Engineer: The target is an AMP-binding enzyme from the Terrabacteria group: MIVDGWLATGDRMSTNGDGVLTFVGRTKQIIVHDGSNICPQEVEDALQEHPDVSGAVAVGIHDLVHGENVRAYVTLLPNDPAPTESELITFARDRIGYKAPTSIVVLDQLPLNATGKVNRVAIRAMANQAAS

The starting nanobody, numbered sequentially along its chain, is: QVQLQESGGGLVQAGGSLRLSCAASGSAIIDQVTTWYRQAPGKQREWVATMDNEGLTVYASSVEGRFTLSRDNAKNTVYLQMNSLKPEDTAVYYCNLERDDRFYWGQGTQVTVSS

The predicted pose of the binder on its target:
Amino acid sequence: MIVDGWLATGDRMSTNGDGVLTFVGRTKQIIVHDGSNICPQEVEDALQEHPDVSGAVAVGIHDLVHGENVRAYVTLLPNDPAPTESELITFARDRIGYKAPTSIVVLDQLPLNATGKVNRVAIRAMANQAAS
Amino acid sequence: QVQLQESGGGLVQAGGSLRLSCAASGSAIIDQVTTWYRQAPGKQREWVATMDNEGLTVYASSVEGRFTLSRDNAKNTVYLQMNSLKPEDTAVYYCNLERDDRFYWGQGTQVTVSS
Repeated sequence: MIVDGWLATGDRMSTNGDGVLTFVGRTKQIIVHDGSNICPQEVEDALQEHPDVSGAVAVGIHDLVHGENVRAYVTLLPNDPAPTESELITFARDRIGYKAPTSIVVLDQLPLNATGKVNRVAIRAMANQAAS
Repeated sequence: QVQLQESGGGLVQAGGSLRLSCAASGSAIIDQVTTWYRQAPGKQREWVATMDNEGLTVYASSVEGRFTLSRDNAKNTVYLQMNSLKPEDTAVYYCNLERDDRFYWGQGTQVTVSS
């Protein structure tokens, strides 16, 4: 039973009969970490409670062991000293536990879409730079 | 089935220019998300630039101001104009198309920038 290069057995890869492999990734809002669903908004809200964080976006990144890990992209207010990645991760973990990001990337600014809101398409593309 | 074919790579001296092409078949590229990635030997694949589904372009800081995305809908092709090339830009460049929650990849085109 074959449909457009995917079998109905979950996330396995398959050929569509001509010997060409097509890698099809999934795009979704919910992050699945060790079988648990994580809502990106919950991670973003927790990070934005930090007084030095001006913006936050959370996405899932593929992980061979965990399914997905949480990565957050943040912007910071000018502050001295600026918080470290480790401090931001600890801050989030104190609030949301296992849902906290495993990595945080600081950007000068979040990319925006045509309506002036965060361009989640671009953020997902940035996150998709590892093996996929 | 959707297929992507990159072309336009080659050997160029530092300071030079190349234009990469990504021709799509099996799907129109208008209203879709297209992204260029690159991978140097022994390194992880790096995001270069994205044209989102509304045609807005976003670039990695390492290439902003030097690289420009554009699209020719009649030829169903996305272009990456690369100017002021540096040896650090040496990599295999991959085109990616996102359509209906799926990602499609080309085979890549080699860009080599000599000093």

Analyst: Every structure and outcome here is a computed prediction, not a laboratory measurement.

Engineer: Binder T35, in CDR1, grazes target A125. If I introduce T to Y at position 35, does predicted binding go down?

Analyst: Yes, it drops sharply, so the parent sequence stays. The mutant cannot be placed reliably, perhaps because tyrosine is too bulky beside the target helix.

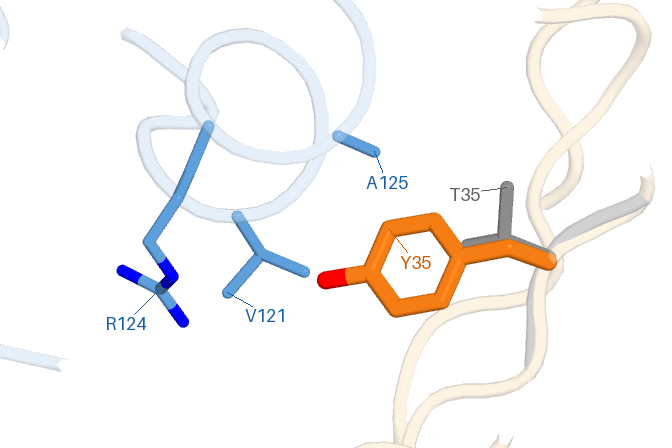
T to Y at position 35 on the parent's pose, with the old side chain gray, the new one orange, and target V121, R124 and A125 blue. These views use one predicted model apiece and draw its polar contacts as dashes; the discussion ignores those that don't recur across predictions.

Engineer: Binder E98, in CDR3, forms a salt bridge with target R124. Would E to F at position 98 make predicted binding worse or better?

Analyst: Worse. The binder shifts and phenylalanine finds no lasting partner. Losing the charge pairing is the likely cost.

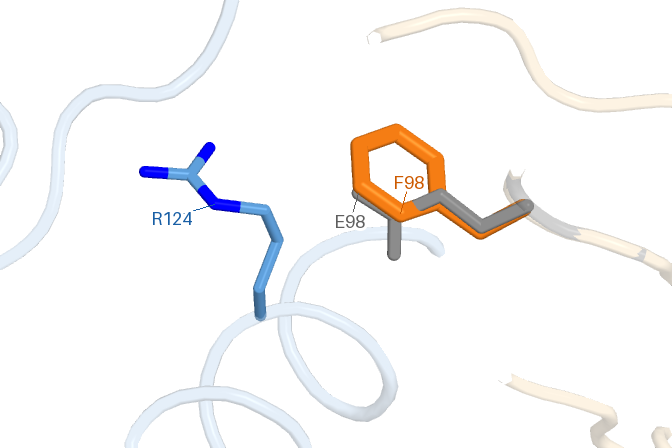
E to F at position 98 near target R124, with the parent overlaid on the mutant's pose.

Engineer: Binder V58, in CDR2, rests against target P111 and A122. Is predicted binding preserved, improved or reduced following V to M at position 58?

Analyst: Reduced. Methionine touches the same residues, so the contacts alone don't explain the drop.

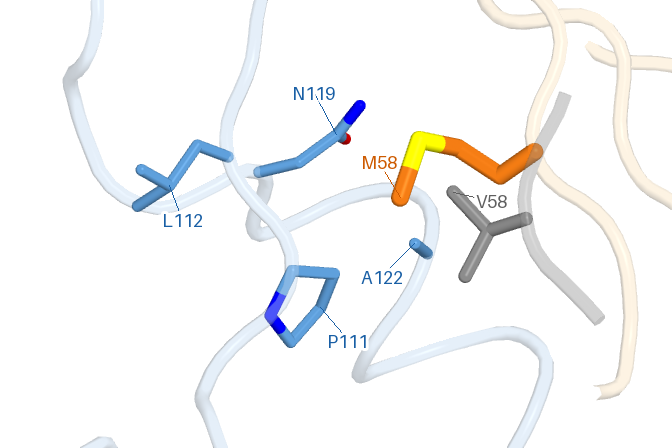
V to M at position 58, with target P111 and A122.

Engineer: Binder D52, in CDR2, hydrogen-bonds to target N119 and touches target V121. With D to G at position 52, does modelled binding fall?

Analyst: Yes, steeply, and no dependable pose emerges. Glycine has no side chain to make that bond, which probably matters.

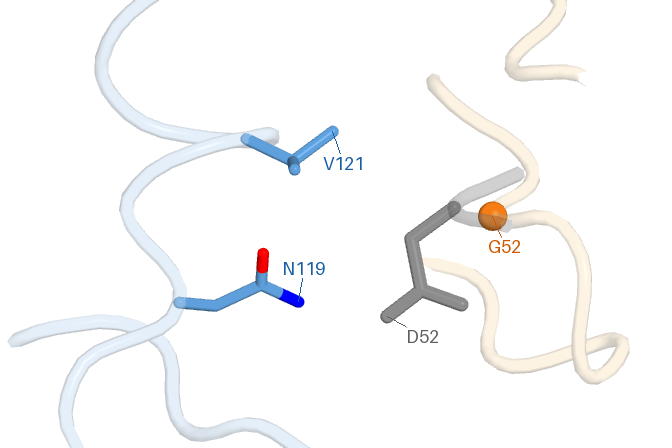
D to G at position 52 on the parent's pose, with target N119 and V121.

Engineer: Binder F103, in CDR3, brushes target V24, R124 and N128. Would F to E at position 103 make the expected binding worse or better?

Analyst: Far worse, with no trustworthy placement. Such light contacts hardly explain that, though a charge may be poorly tolerated here.

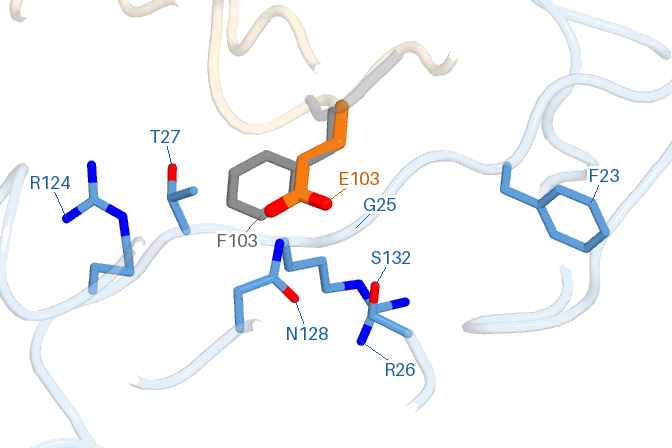
F to E at position 103 on the parent's pose, with target G25, R124 and N128.

Engineer: Binder T50, in CDR2, sits against target A125. Does T to L at position 50 preserve, improve or reduce predicted binding?

Analyst: It reduces it greatly, leaving the pose uncertain. The larger leucine may crowd the helix.

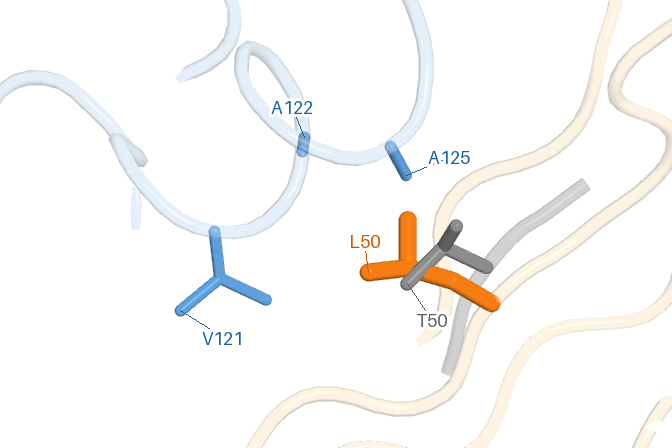
T to L at position 50, with target V121, A122 and A125.

Engineer: Binder V33, in CDR1, meets target V121. If I introduce V to Y at position 33, does computed binding go down?

Analyst: Yes, a long way, and there is no convincing pose. A close fit between valines probably leaves no room for an aromatic ring.

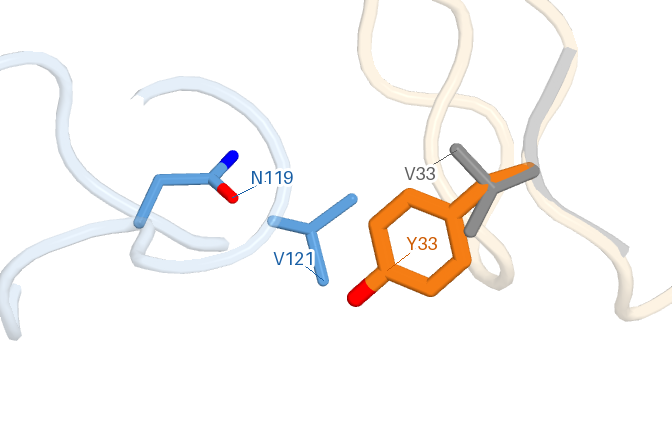
V to Y at position 33 on the parent's pose, with target N119 and V121.

Engineer: Binder R102, in CDR3, has no consistent target partner. Would R to I at position 102 make predicted binding worse or better?

Analyst: Neither, and a tie leaves the parent sequence in place. Isoleucine finds no regular partner either, so presumably little is gained or lost.

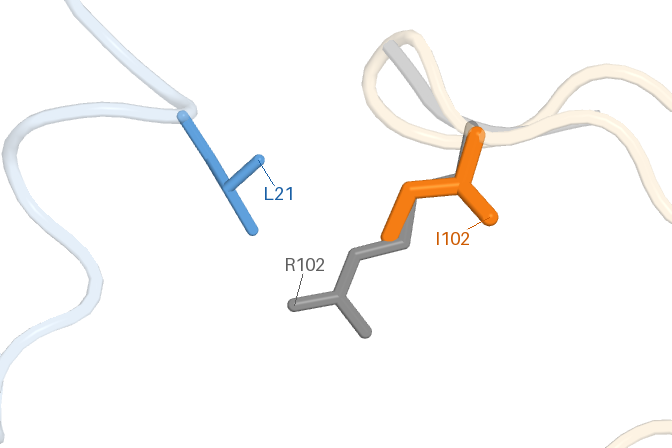
R to I at position 102 near target L21, with the parent overlaid on the mutant's pose.

Engineer: Binder D52 bonds to target N119 and touches target V121. Is modelled binding preserved, improved or reduced following D to Q at position 52?

Analyst: Greatly reduced, with no reliable pose. Glutamine can form hydrogen bonds but is longer and neutral, suggesting that aspartate's reach or charge matters.

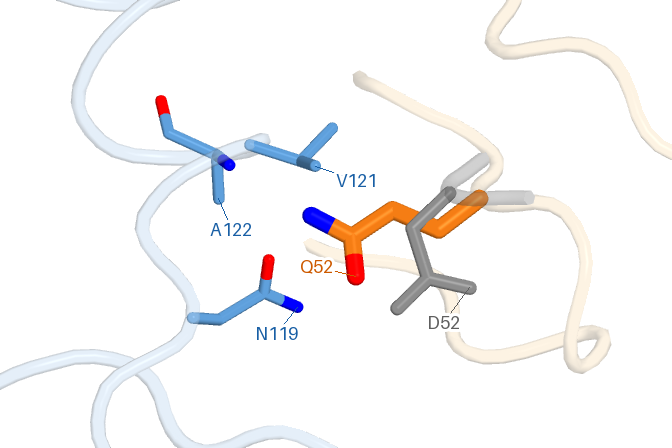
D to Q at position 52 on the parent's pose, with target N119, V121 and A122.

Engineer: Binder R102 still lacks a stable contact. With R to S at position 102, does predicted binding drop?

Analyst: No, it holds steady. Small, polar serine also stays unengaged, so this side chain appears to contribute little.

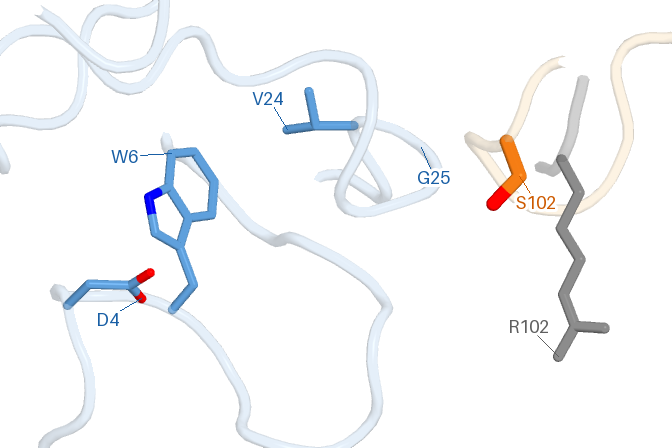
R to S at position 102, with target D4, W6, V24 and G25.

Engineer: Binder L56, in CDR2, lies against target N113. Would L to I at position 56 make computed binding worse or better?

Analyst: Better, and this mutant becomes the parent sequence. Isoleucine meets target A114 instead, and branching nearer the backbone may suit that loop. Binder Q3 and Q107 also gain contacts with target V20 and G19, respectively, so the benefit may not be purely local.

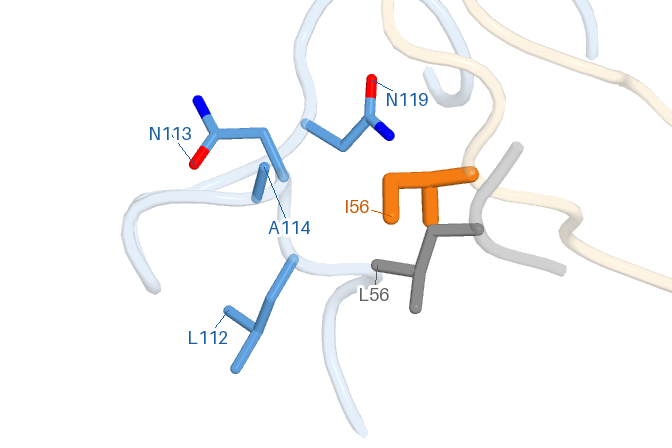
L to I at position 56, with target N113 and A114.

Engineer: In this parent sequence, binder R102 touches target V24 and shares a backbone hydrogen bond with target G25. Is predicted binding preserved, improved or reduced following R to L at position 102?

Analyst: Preserved, so arginine stays. Leucine keeps neither contact, which suggests they are dispensable.

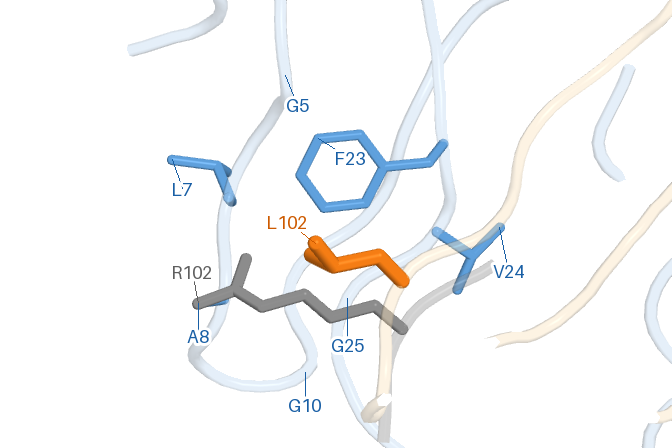
R to L at position 102, with target F23, V24 and G25.

Engineer: Binder F103 now leans on target G25. If I introduce F to G at position 103, does expected binding go down?

Analyst: No, it stays level. Glycine makes no lasting contact, the pose moves, and the contacts of binder Q3 and Q107 disappear. Those interactions apparently add little.

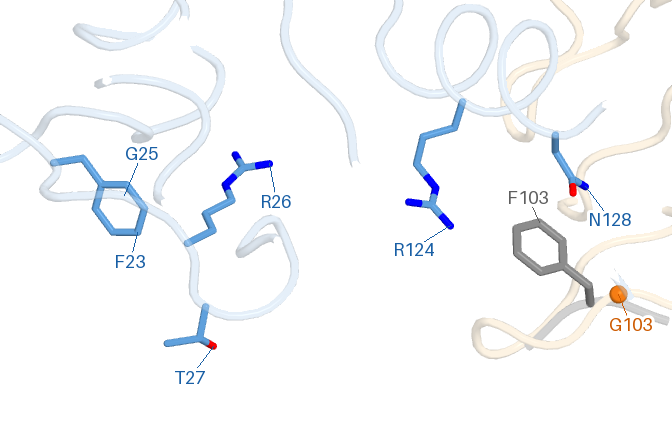
F to G at position 103, with target G25, R124 and N128.

Engineer: Binder D101, in CDR3, hydrogen-bonds to target R26, backbone to backbone. Would D to A at position 101 make predicted binding worse or better?

Analyst: Neither. Alanine touches target K28 in a shifted pose, again without the contacts of binder Q3 and Q107. The new contact may offset the losses, or all may be minor.

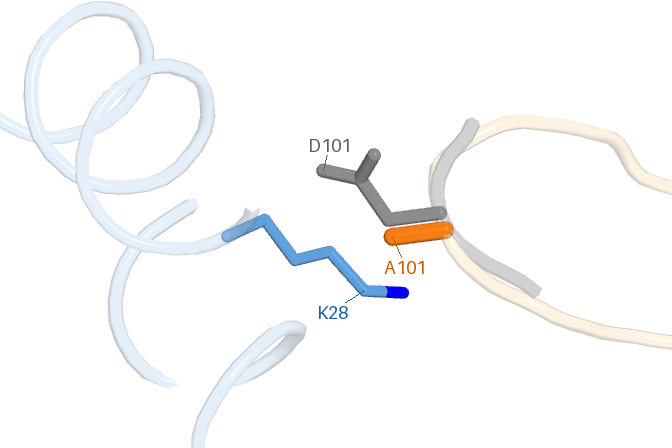
D to A at position 101 near target K28, with the parent overlaid on the mutant's pose.

Engineer: Binder E54, in CDR2, hydrogen-bonds to the backbone of target A114. Does E to D at position 54 preserve, improve or reduce modelled binding?

Analyst: It preserves it. The shorter aspartate only skims target A114, the pose changes, and binder Q3 and Q107 disengage. That hydrogen bond seems optional.

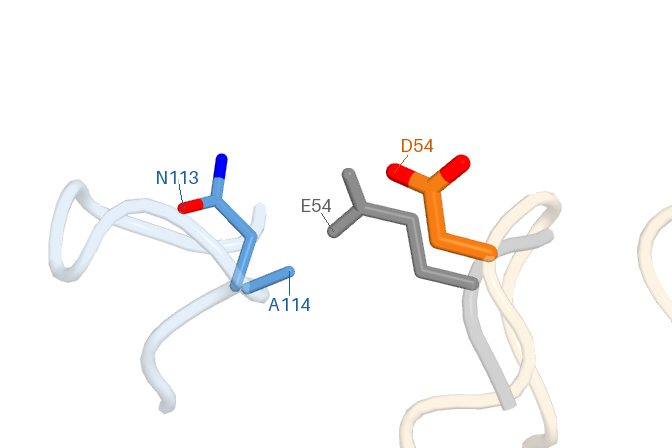
E to D at position 54, with target N113 and A114.

Engineer: The parent sequence still has F103 against target G25. With F to L at position 103, does predicted binding go down?

Analyst: No, it goes up, and this mutant becomes the parent sequence. The binder repositions, with leucine against target N128, while binder R45 and W105 gain hydrogen bonds to the backbones of target Q129 and S132, respectively. Binder Y37 loses its bond to target N128, and binder Q3 and Q107 lose their contacts. Leucine may let the framework settle closer to the target's C-terminal end.

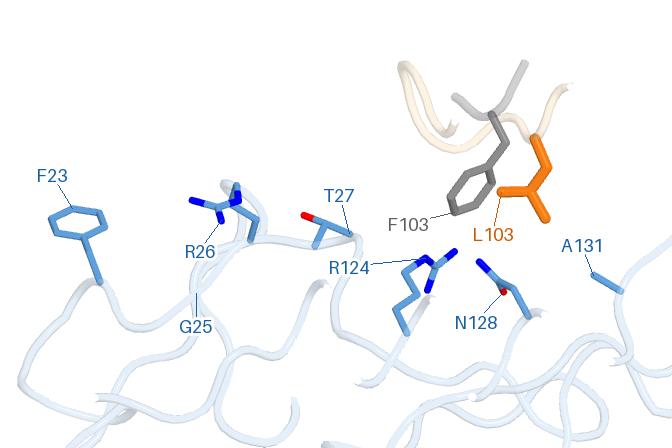
F to L at position 103, with target G25, R124, N128 and A131.

Engineer: Binder D52 retains its bond to target N119 and its contact with target V121. Would D to V at position 52 make computed binding worse or better?

Analyst: Far worse, with no credible placement, so aspartate stays. Valine's side chain cannot hydrogen-bond. Together with glycine and glutamine, this points to a need for a short, acidic residue.

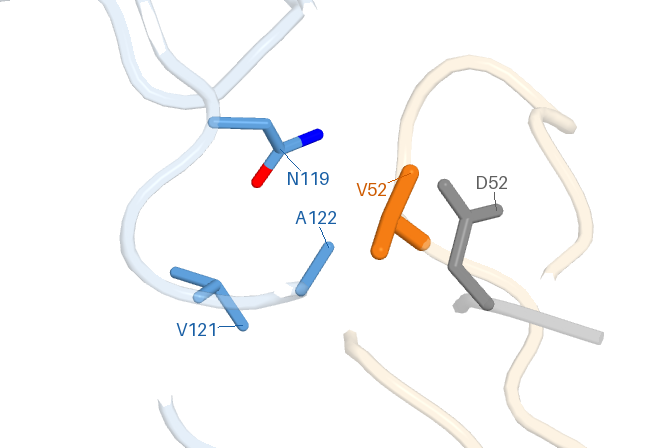
D to V at position 52, with target N119, V121 and A122.

Engineer: Which design comes out best?

Analyst: The one carrying L to I at position 56 and F to L at position 103. It is predicted to bind far better than the start, with moderate confidence in its interface: QVQLQESGGGLVQAGGSLRLSCAASGSAIIDQVTTWYRQAPGKQREWVATMDNEGITVYASSVEGRFTLSRDNAKNTVYLQMNSLKPEDTAVYYCNLERDDRLYWGQGTQVTVSS

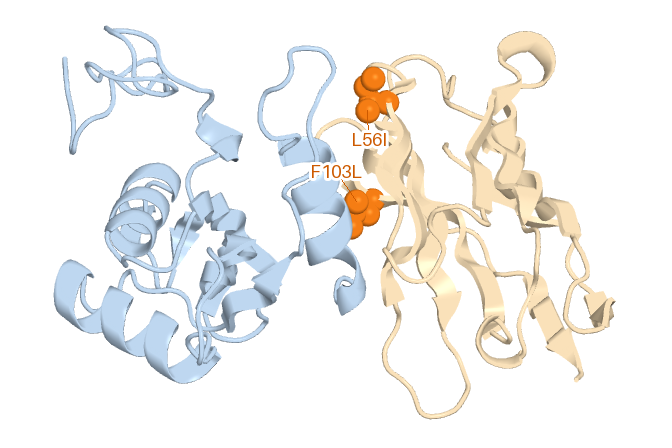
The final complex, with the target pale blue, the binder pale orange, and binder I56 and L103 as orange spheres.

Engineer: What does this target want from a binder?

Analyst: The predictions favor a close fit along the target helix from V121 to Q129 and the neighbouring loop. Compact binder side chains suit it: V33 against target V121, T35 and T50 by target A125, and V58 against target P111 and A122. The larger replacement fares worse at each. They also favor acidic residues at binder 52 and 98, facing target N119 and R124, and branched aliphatic ones at 56 and 103, with isoleucine against target A114 and leucine against target N128.

Binder framework residues Y37 and W47 cover the helix with aromatic rings, while binder R45 and W105 hydrogen-bond to the target's C-terminal backbone, though no mutant tests these positions. Binder positions 54, 101 and 102 look tolerant. The predictions argue against adding bulk facing the helix, replacing binder D52 or E98, or putting glutamate at 103.